The target is a bacterial acyl carrier protein.

Target sequence: MTTKEEIFDLIKNKIVEVLPFLNSTLISPESSLRDFGANSIDRMEILLETMEALNAKVPMTEFGKITNIQGIVDLLYQKLHAG

Starting antibody Fv, numbered sequentially along each chain: VH: EVQLQQSGAELVKPGASVKLSCTASGFDILGFAIHWVKQRPEQGLEWIGRISAVIGETKYDPKFQGKATITADTSSNTAYLQLSSLTSEDTAVYYCARGEDMDYWGQGTTLTVSS VL: DIVLTQSQKFMSTSVGDRVSVTCKASQNIGFDLAWYQQKPGQSPKALIYSADTRFSGVPDRFTGSGSGTDFTLTISNVQSEDLAEYFCQQDDDDYSTFGGGTKLEIK

Predicted structure:
Amino acid sequence: MTTKEEIFDLIKNKIVEVLPFLNSTLISPESSLRDFGANSIDRMEILLETMEALNAKVPMTEFGKITNIQGIVDLLYQKLHAG
Amino acid sequence: EVQLQQSGAELVKPGASVKLSCTASGFDILGFAIHWVKQRPEQGLEWIGRISAVIGETKYDPKFQGKATITADTSSNTAYLQLSSLTSEDTAVYYCARGEDMDYWGQGTTLTVSS
Amino acid sequence: DIVLTQSQKFMSTSVGDRVSVTCKASQNIGFDLAWYQQKPGQSPKALIYSADTRFSGVPDRFTGSGSGTDFTLTISNVQSEDLAEYFCQQDDDDYSTFGGGTKLEIK
């Protein structure tokens, strides 16, 4: 069972892969991807790579109201554990 | 506890420059954008710009191009707003705010430009 | 360049009433709209993000609604402490803008 902490660690890794100057210790759940200067293409790439690594398929429209990384974690956790 | 502590009130003459500060505690400014917002007496809020210190990127409203310079000093966890060629139109309260959501605001710094 | 218009500059209401503050965007911004409250002599305080989601600690009498170009902040059961100016705000990758503000007076 993938935990929220494991999803968060994975997202951090994907953020640093797309934004290579970013130190992962600066990434908190309360930060947004925009806070780091990620444009819409960067944000899409981070989400798609994270979903690929989780073997998850979530429509991009479901991320539309999410403003911070904790929201991304919560949505992915919910989708991975949906019965 | 997340806080943004802004520098004290400034009284300056027209034509001068001023540098206002916004010191973060409870978080690292490298992890969030820092916005600056102007509010003239009895008027609304005007977004000046923001800094994403981790990538060294600043964005400004076109109205503030050439007027405002936003910088950060990561060693002191402080963002700065420098205003140049001051006029009476620059008399206002200036706020800093954290992150995309602007969920935490500083207490504001009153700048008065008077001859 | 996105313009946010709050057509009502002043509104007057009474304790216990229901009041709605409107904000119109010059183009479709989806749900990317926030609401802020500024009480006299204070810094702005965040109320609503993503058009309809309350920040933690915001009373549930504050409700955001709308999408696209037309947005509303509704205050149910108005309290005397709701005396404030209310601003809508949008943020995109490049710029942020605020609406002109709506001052709510309590009779």

All structures and binding effects here are model predictions, not experimental findings.

Once heavy Asp28Asn + Gly31Leu + Asp101Asn is adopted, the antibody is predicted to bind more loosely. In CDR-H1, Leu31 keeps the backbone hydrogen bond to target Ser31 and adds packing against target Leu26, Ser28 and Phe36, while Asn101 keeps its contacts with target Thr67. However, Asn28 only grazes Leu26, and heavy Ser52 loses its hydrogen bond to the target Asp35 backbone. The bulky leucine may shift the loops. The starting design remains the template, meaning the best so far, on which each mutant is built.

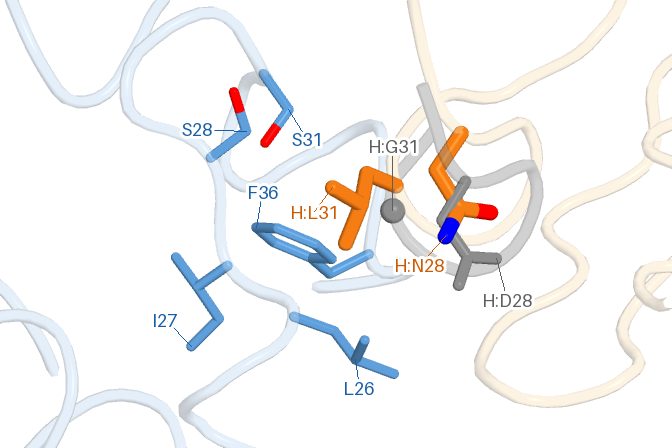
Heavy Gly31Leu + Asp28Asn near target Leu26, Ser31 and Phe36, with old side chains gray, new ones orange and target residues blue. These views use one predicted model apiece and draw its polar contacts as dashes; the description keeps to bonds found in a majority of the models.

Following heavy Val54Pro + light Asp93Ser, predicted binding is reduced. Pro54 in CDR-H2 still rests against target Leu22 and Phe36. In CDR-L3, though, serine gives up the aspartate's salt bridges to target Arg34 and Arg43 and its hydrogen bond to the target Ser40 backbone. Losing a negative charge beside these helix arginines is the likelier cost.

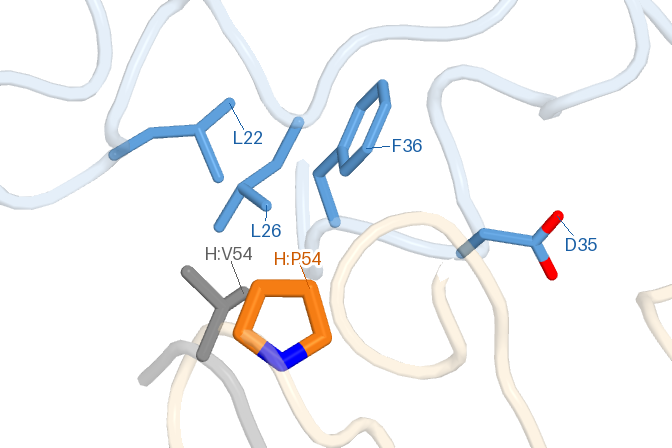
Heavy Val54Pro beside target Leu22 and Phe36.

Next to the template, heavy Phe32His + light Asp52Tyr is predicted to bind far worse. No reliable complex emerges, so only the old contacts offer clues. Phe32 lies against target Glu30, Ser31 and Asp35, and Asp52 in CDR-L2 forms a salt bridge with target Lys65, which tyrosine cannot do.

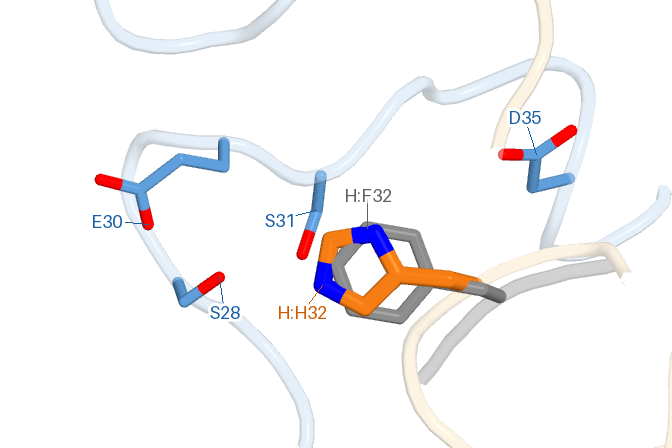
Heavy Phe32His near target Glu30, Ser31 and Asp35.

Under heavy Asp28Trp + Phe32Tyr, the modelled interface becomes much weaker, and the antibody's placement is uncertain. Both mutations enlarge CDR-H1 side chains that already touch the target, at Leu26 and around Ser31 respectively, so crowding is plausible.

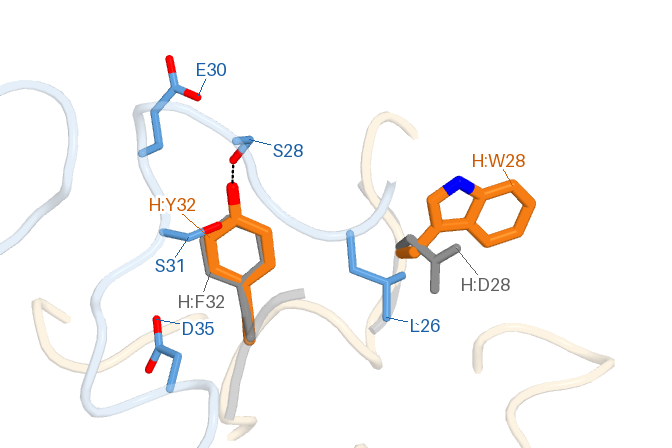
Heavy Phe32Tyr + Asp28Trp with target Leu26, Glu30, Ser31 and Asp35.

If heavy Phe32Asn + Glu100Gln were made, binding is predicted to be badly compromised. The model finds no convincing arrangement. In the template, Glu100 of CDR-H3 makes a salt bridge to target Arg34, hydrogen bonds to target Ser32, and reaches target Asp35 through its backbone. Glutamine removes that charge just as asparagine removes the ring at 32, and either could be responsible.

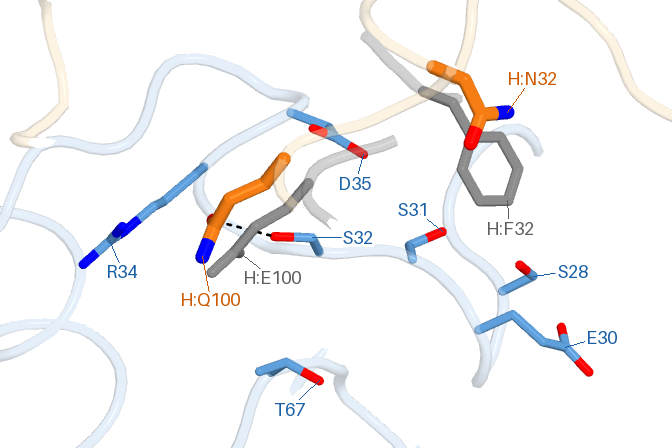
Heavy Glu100Gln + Phe32Asn near target Ser31, Ser32, Arg34 and Asp35.

Once heavy Asp101Asn + light Asp92Asn is adopted, the antibody is expected to bind more tightly, and this becomes the template. Asn101 retains the hydrogen bond to target Thr67, though it packs less, and light 92 only brushes target Arg34 before and after. The contacts don't explain the gain. Neither aspartate had a salt bridge, so shedding unpaired charge against an acidic target may help.

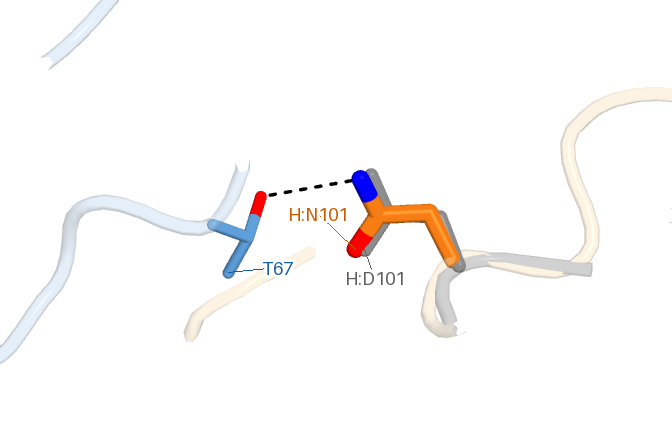
Heavy Asp101Asn beside target Thr67.

Following heavy Ala33Thr + Ser52Asp + light Phe31Ile, computed binding is reduced. Thr33 adds hydrogen bonds to target Asp35, Asp52 gains one to the target Gly37 backbone where serine was barely in contact, and light Ile31 still leans on target Lys65. Placing a carboxylate near Asp35 might outweigh the new bonds, but the mutations aren't separated.

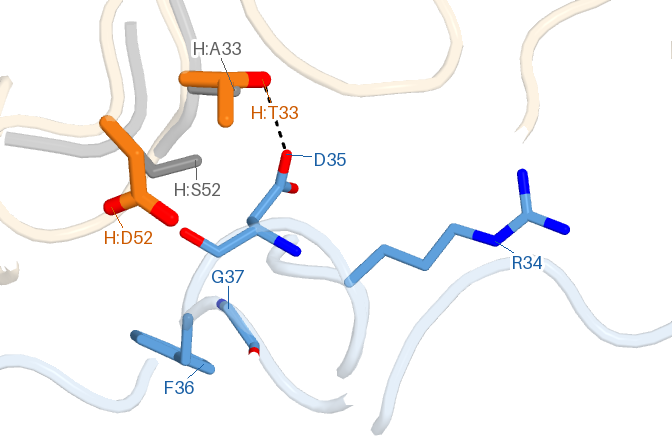
Heavy Ser52Asp + Ala33Thr near target Asp35 and Gly37.

Compared with the template, heavy Phe32Leu + light Asn92Glu is predicted to bind worse. Leucine keeps contact with target Glu30 but not Ser31, and Glu92 still hardly reaches target Arg34. Around that arginine, light Asp91 replaces light Asp32 as a salt bridge partner, and heavy Arg50 brings a like charge close. Heavy Val54 also loses target Leu22, and heavy Glu100 loses its backbone bond to target Asp35, suggesting a broader shift in fit.

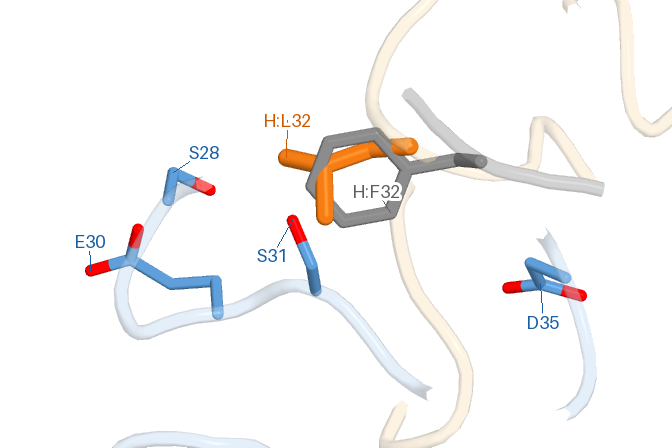
Heavy Phe32Leu near target Glu30 and Ser31.

Under heavy Ser52Asn + light Phe31Tyr + Tyr95Gly, the predicted interface becomes stronger, and all three mutations are kept. Asn52 hydrogen bonds to the backbone of target Arg34 and Asp35, which serine scarcely reached. A neutral amide can donate such bonds without adding charge, making it a plausible contributor. Light Tyr31 preserves the ring against target Lys65, and light 95 has no stable contact either way. The Arg34 salt bridge passes from light Asp32 to Asp91.

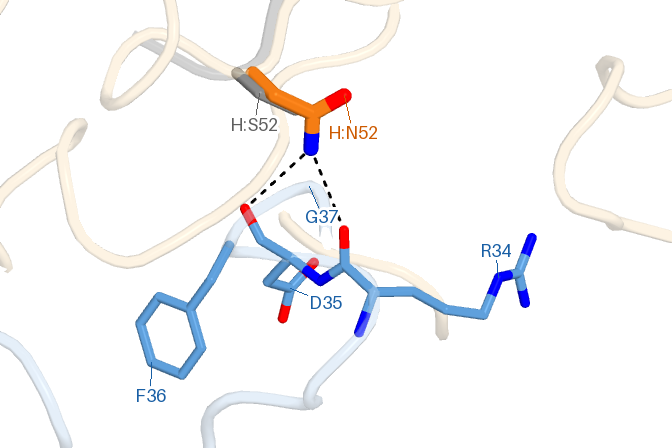
Heavy Ser52Asn alongside target Arg34, Asp35 and Gly37.

With heavy Gly31Ile + Gly99Tyr, modelled binding is severely compromised, leaving no dependable structure. Gly31 bonds to target Ser31 through its backbone, and Gly99 in CDR-H3 sits just at the edge of target Asp35. Large side chains may not fit there, which would agree with the earlier Gly31Leu result.

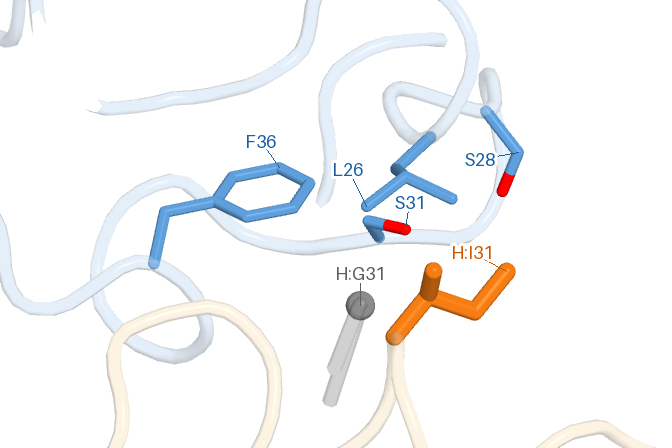
Heavy Gly31Ile near target Leu26, Ser28, Ser31 and Phe36.

Once heavy Met102Phe + light Thr53Ile is adopted, the antibody is predicted to bind more tightly, so the template takes both. Ile53 in CDR-L2 packs against target Lys65, where threonine had no lasting contact. Lysine's long hydrocarbon stem suits a nonpolar neighbor. Heavy 102 has no steady target contact with either residue, so any contribution is probably indirect.

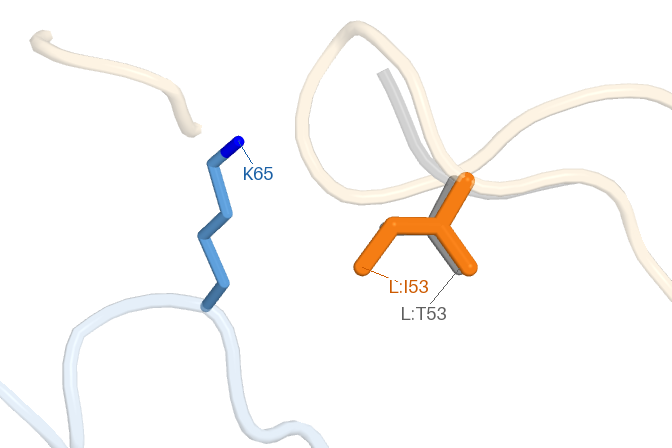
Light Thr53Ile beside target Lys65.

Following heavy Phe32Lys + Ile55Ala, predicted binding is essentially unaltered, and the template stays. Lys32 trades ring packing for a salt bridge to target Asp35 and a hydrogen bond to the target Glu30 backbone. Ala55 in CDR-H2 keeps target Phe21 but releases Gly37. Small gains at target Asp35, Ser40 and Thr67 come with losses, including heavy Asp28's contact with target Leu26 and the backbone bonds from heavy Gly31 and Ala33. Complementary charge may compensate for the missing ring.

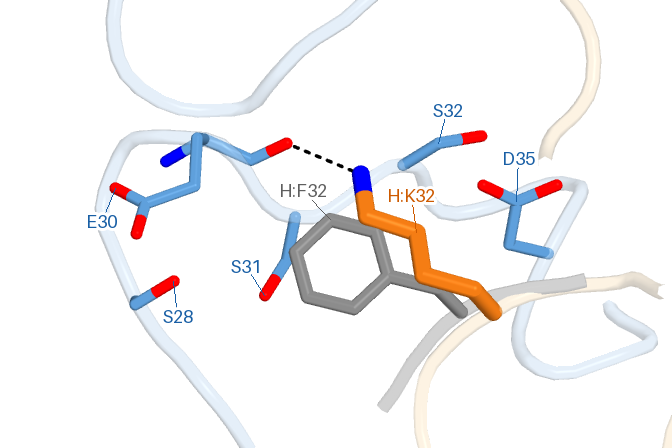
Heavy Phe32Lys near target Glu30 and Asp35.

Next to the template, heavy Phe32Thr + light Tyr31Lys + Ser50Asp is expected to bind far worse, with no trustworthy docking. Threonine offers neither phenylalanine's surface nor lysine's charge. Light Lys31 would put a positive charge beside target Lys65, and Asp50 replaces a serine that hydrogen bonds to that lysine's backbone. Any of these could hurt.

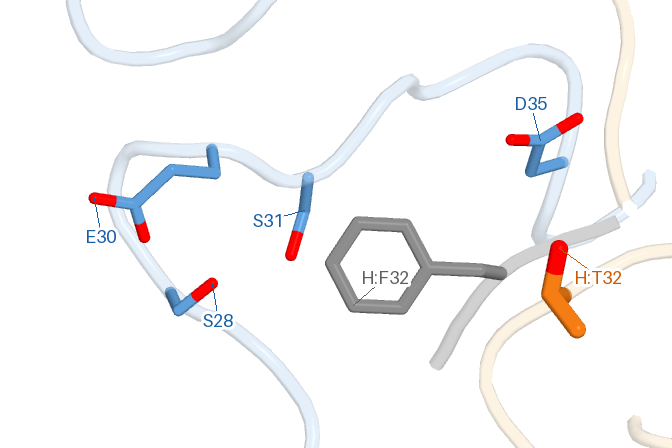
Heavy Phe32Thr near target Glu30, Ser31 and Asp35.

Under heavy Asp28Asn + Ile55Ala + Glu57Gln, the computed interface becomes stronger, giving a new template. Asn28 holds target Leu26, Ala55 holds target Phe21, and Gln57 comes just within reach of target Gly37. Heavy Asn52 now packs against Gly37 in place of Ile55, and heavy Asn101 settles against target Thr67. Removing unpaired negative charges may again help. Asp28Asn and Asp101Asn are now both in the template, which casts more suspicion on Gly31Leu in the first mutant.

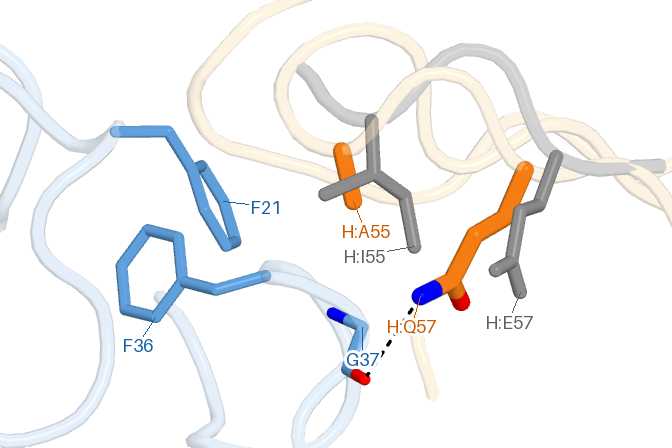
Heavy Ile55Ala + Glu57Gln near target Phe21, Phe36 and Gly37.

If heavy Ala55Ser + Glu100Thr + light Asp93Ser were made, predicted binding would be greatly compromised. Thr100 hydrogen bonds to target Ser32 and Asp35 but cannot form the Arg34 salt bridge, and Ser93 abandons those to target Arg34 and Arg43. Ser55 pulls away from target Phe21, and the packing from heavy Asn52 and Asn101 disappears. Unlike the acids removed profitably, these two had positive partners, which probably explains much of the drop.

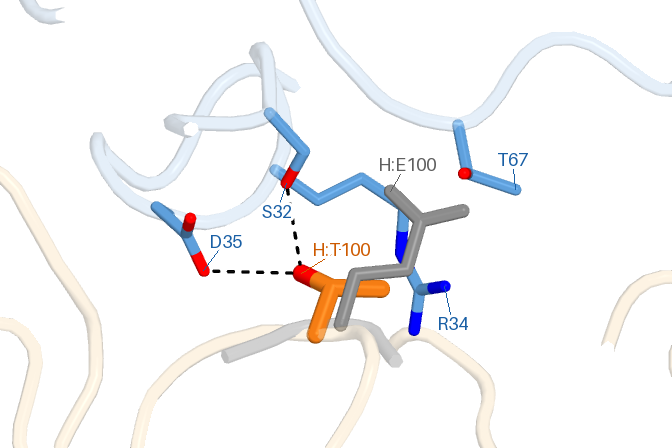
Heavy Glu100Thr near target Ser32, Arg34 and Asp35.

Once heavy Asn52Thr + Asn101Tyr is adopted, the antibody is predicted to bind far more loosely. Thr52 touches target Phe36 but loses the bonds to the target Arg34 and Asp35 backbone, and Tyr101 lies against target Thr67 without hydrogen bonding. Packing alone seems a poor substitute for these amides.

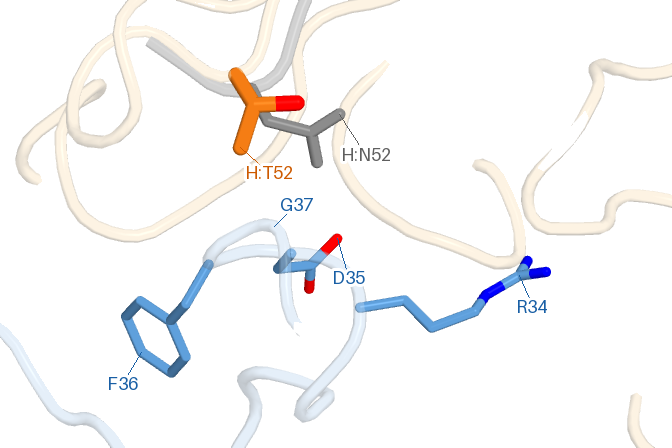
Heavy Asn52Thr near target Arg34, Asp35, Phe36 and Gly37.

The best design overall therefore carries heavy Asp28Asn + Ser52Asn + Ile55Ala + Glu57Gln + Asp101Asn + Met102Phe and light Phe31Tyr + Thr53Ile + Asp92Asn + Tyr95Gly. It is predicted to bind far better than the start, with a confidently modelled interface.

Final sequence: VH: EVQLQQSGAELVKPGASVKLSCTASGFNILGFAIHWVKQRPEQGLEWIGRINAVAGQTKYDPKFQGKATITADTSSNTAYLQLSSLTSEDTAVYYCARGENFDYWGQGTTLTVSS VL: DIVLTQSQKFMSTSVGDRVSVTCKASQNIGYDLAWYQQKPGQSPKALIYSADIRFSGVPDRFTGSGSGTDFTLTISNVQSEDLAEYFCQQDNDDGSTFGGGTKLEIK

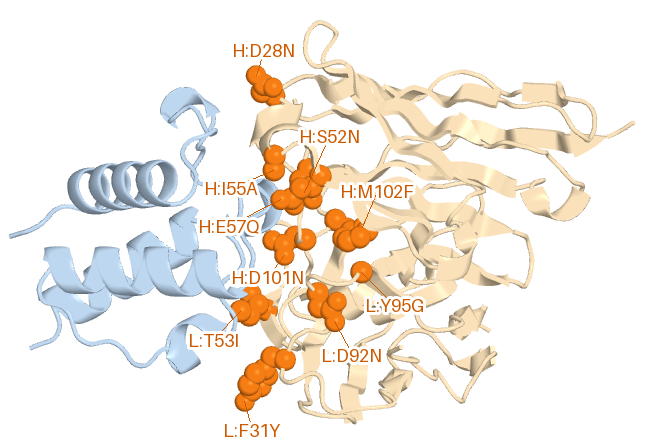
The final complex, with the target pale blue, the antibody pale orange and side chains that differ from the start as orange spheres.

Since every mutant combines mutations, the lessons for single positions are inferences. The predictions favor acids where the target offers a positive partner: heavy Glu100 and light Asp91 at Arg34, light Asp93 at Arg34 and Arg43, and light Asp52 at Lys65. They favor neutral amides at heavy 28, 57 and 101 and light 92, with heavy Asn101 bonding to target Thr67 and heavy Asn52 to the target Arg34 and Asp35 backbone.

For packing, they favor light Tyr31, Ser50 and Ile53 around target Lys65, and heavy Val54 and Ala55 on the hydrophobic patch of target Phe21, Leu22 and Phe36. Heavy 32 appears best left as phenylalanine, with lysine the only replacement seen in a mutant that holds level. They argue against bulk at heavy Gly31 and Gly99, unpaired negative charge, and giving up the arginine salt bridges or the asparagine hydrogen bonds.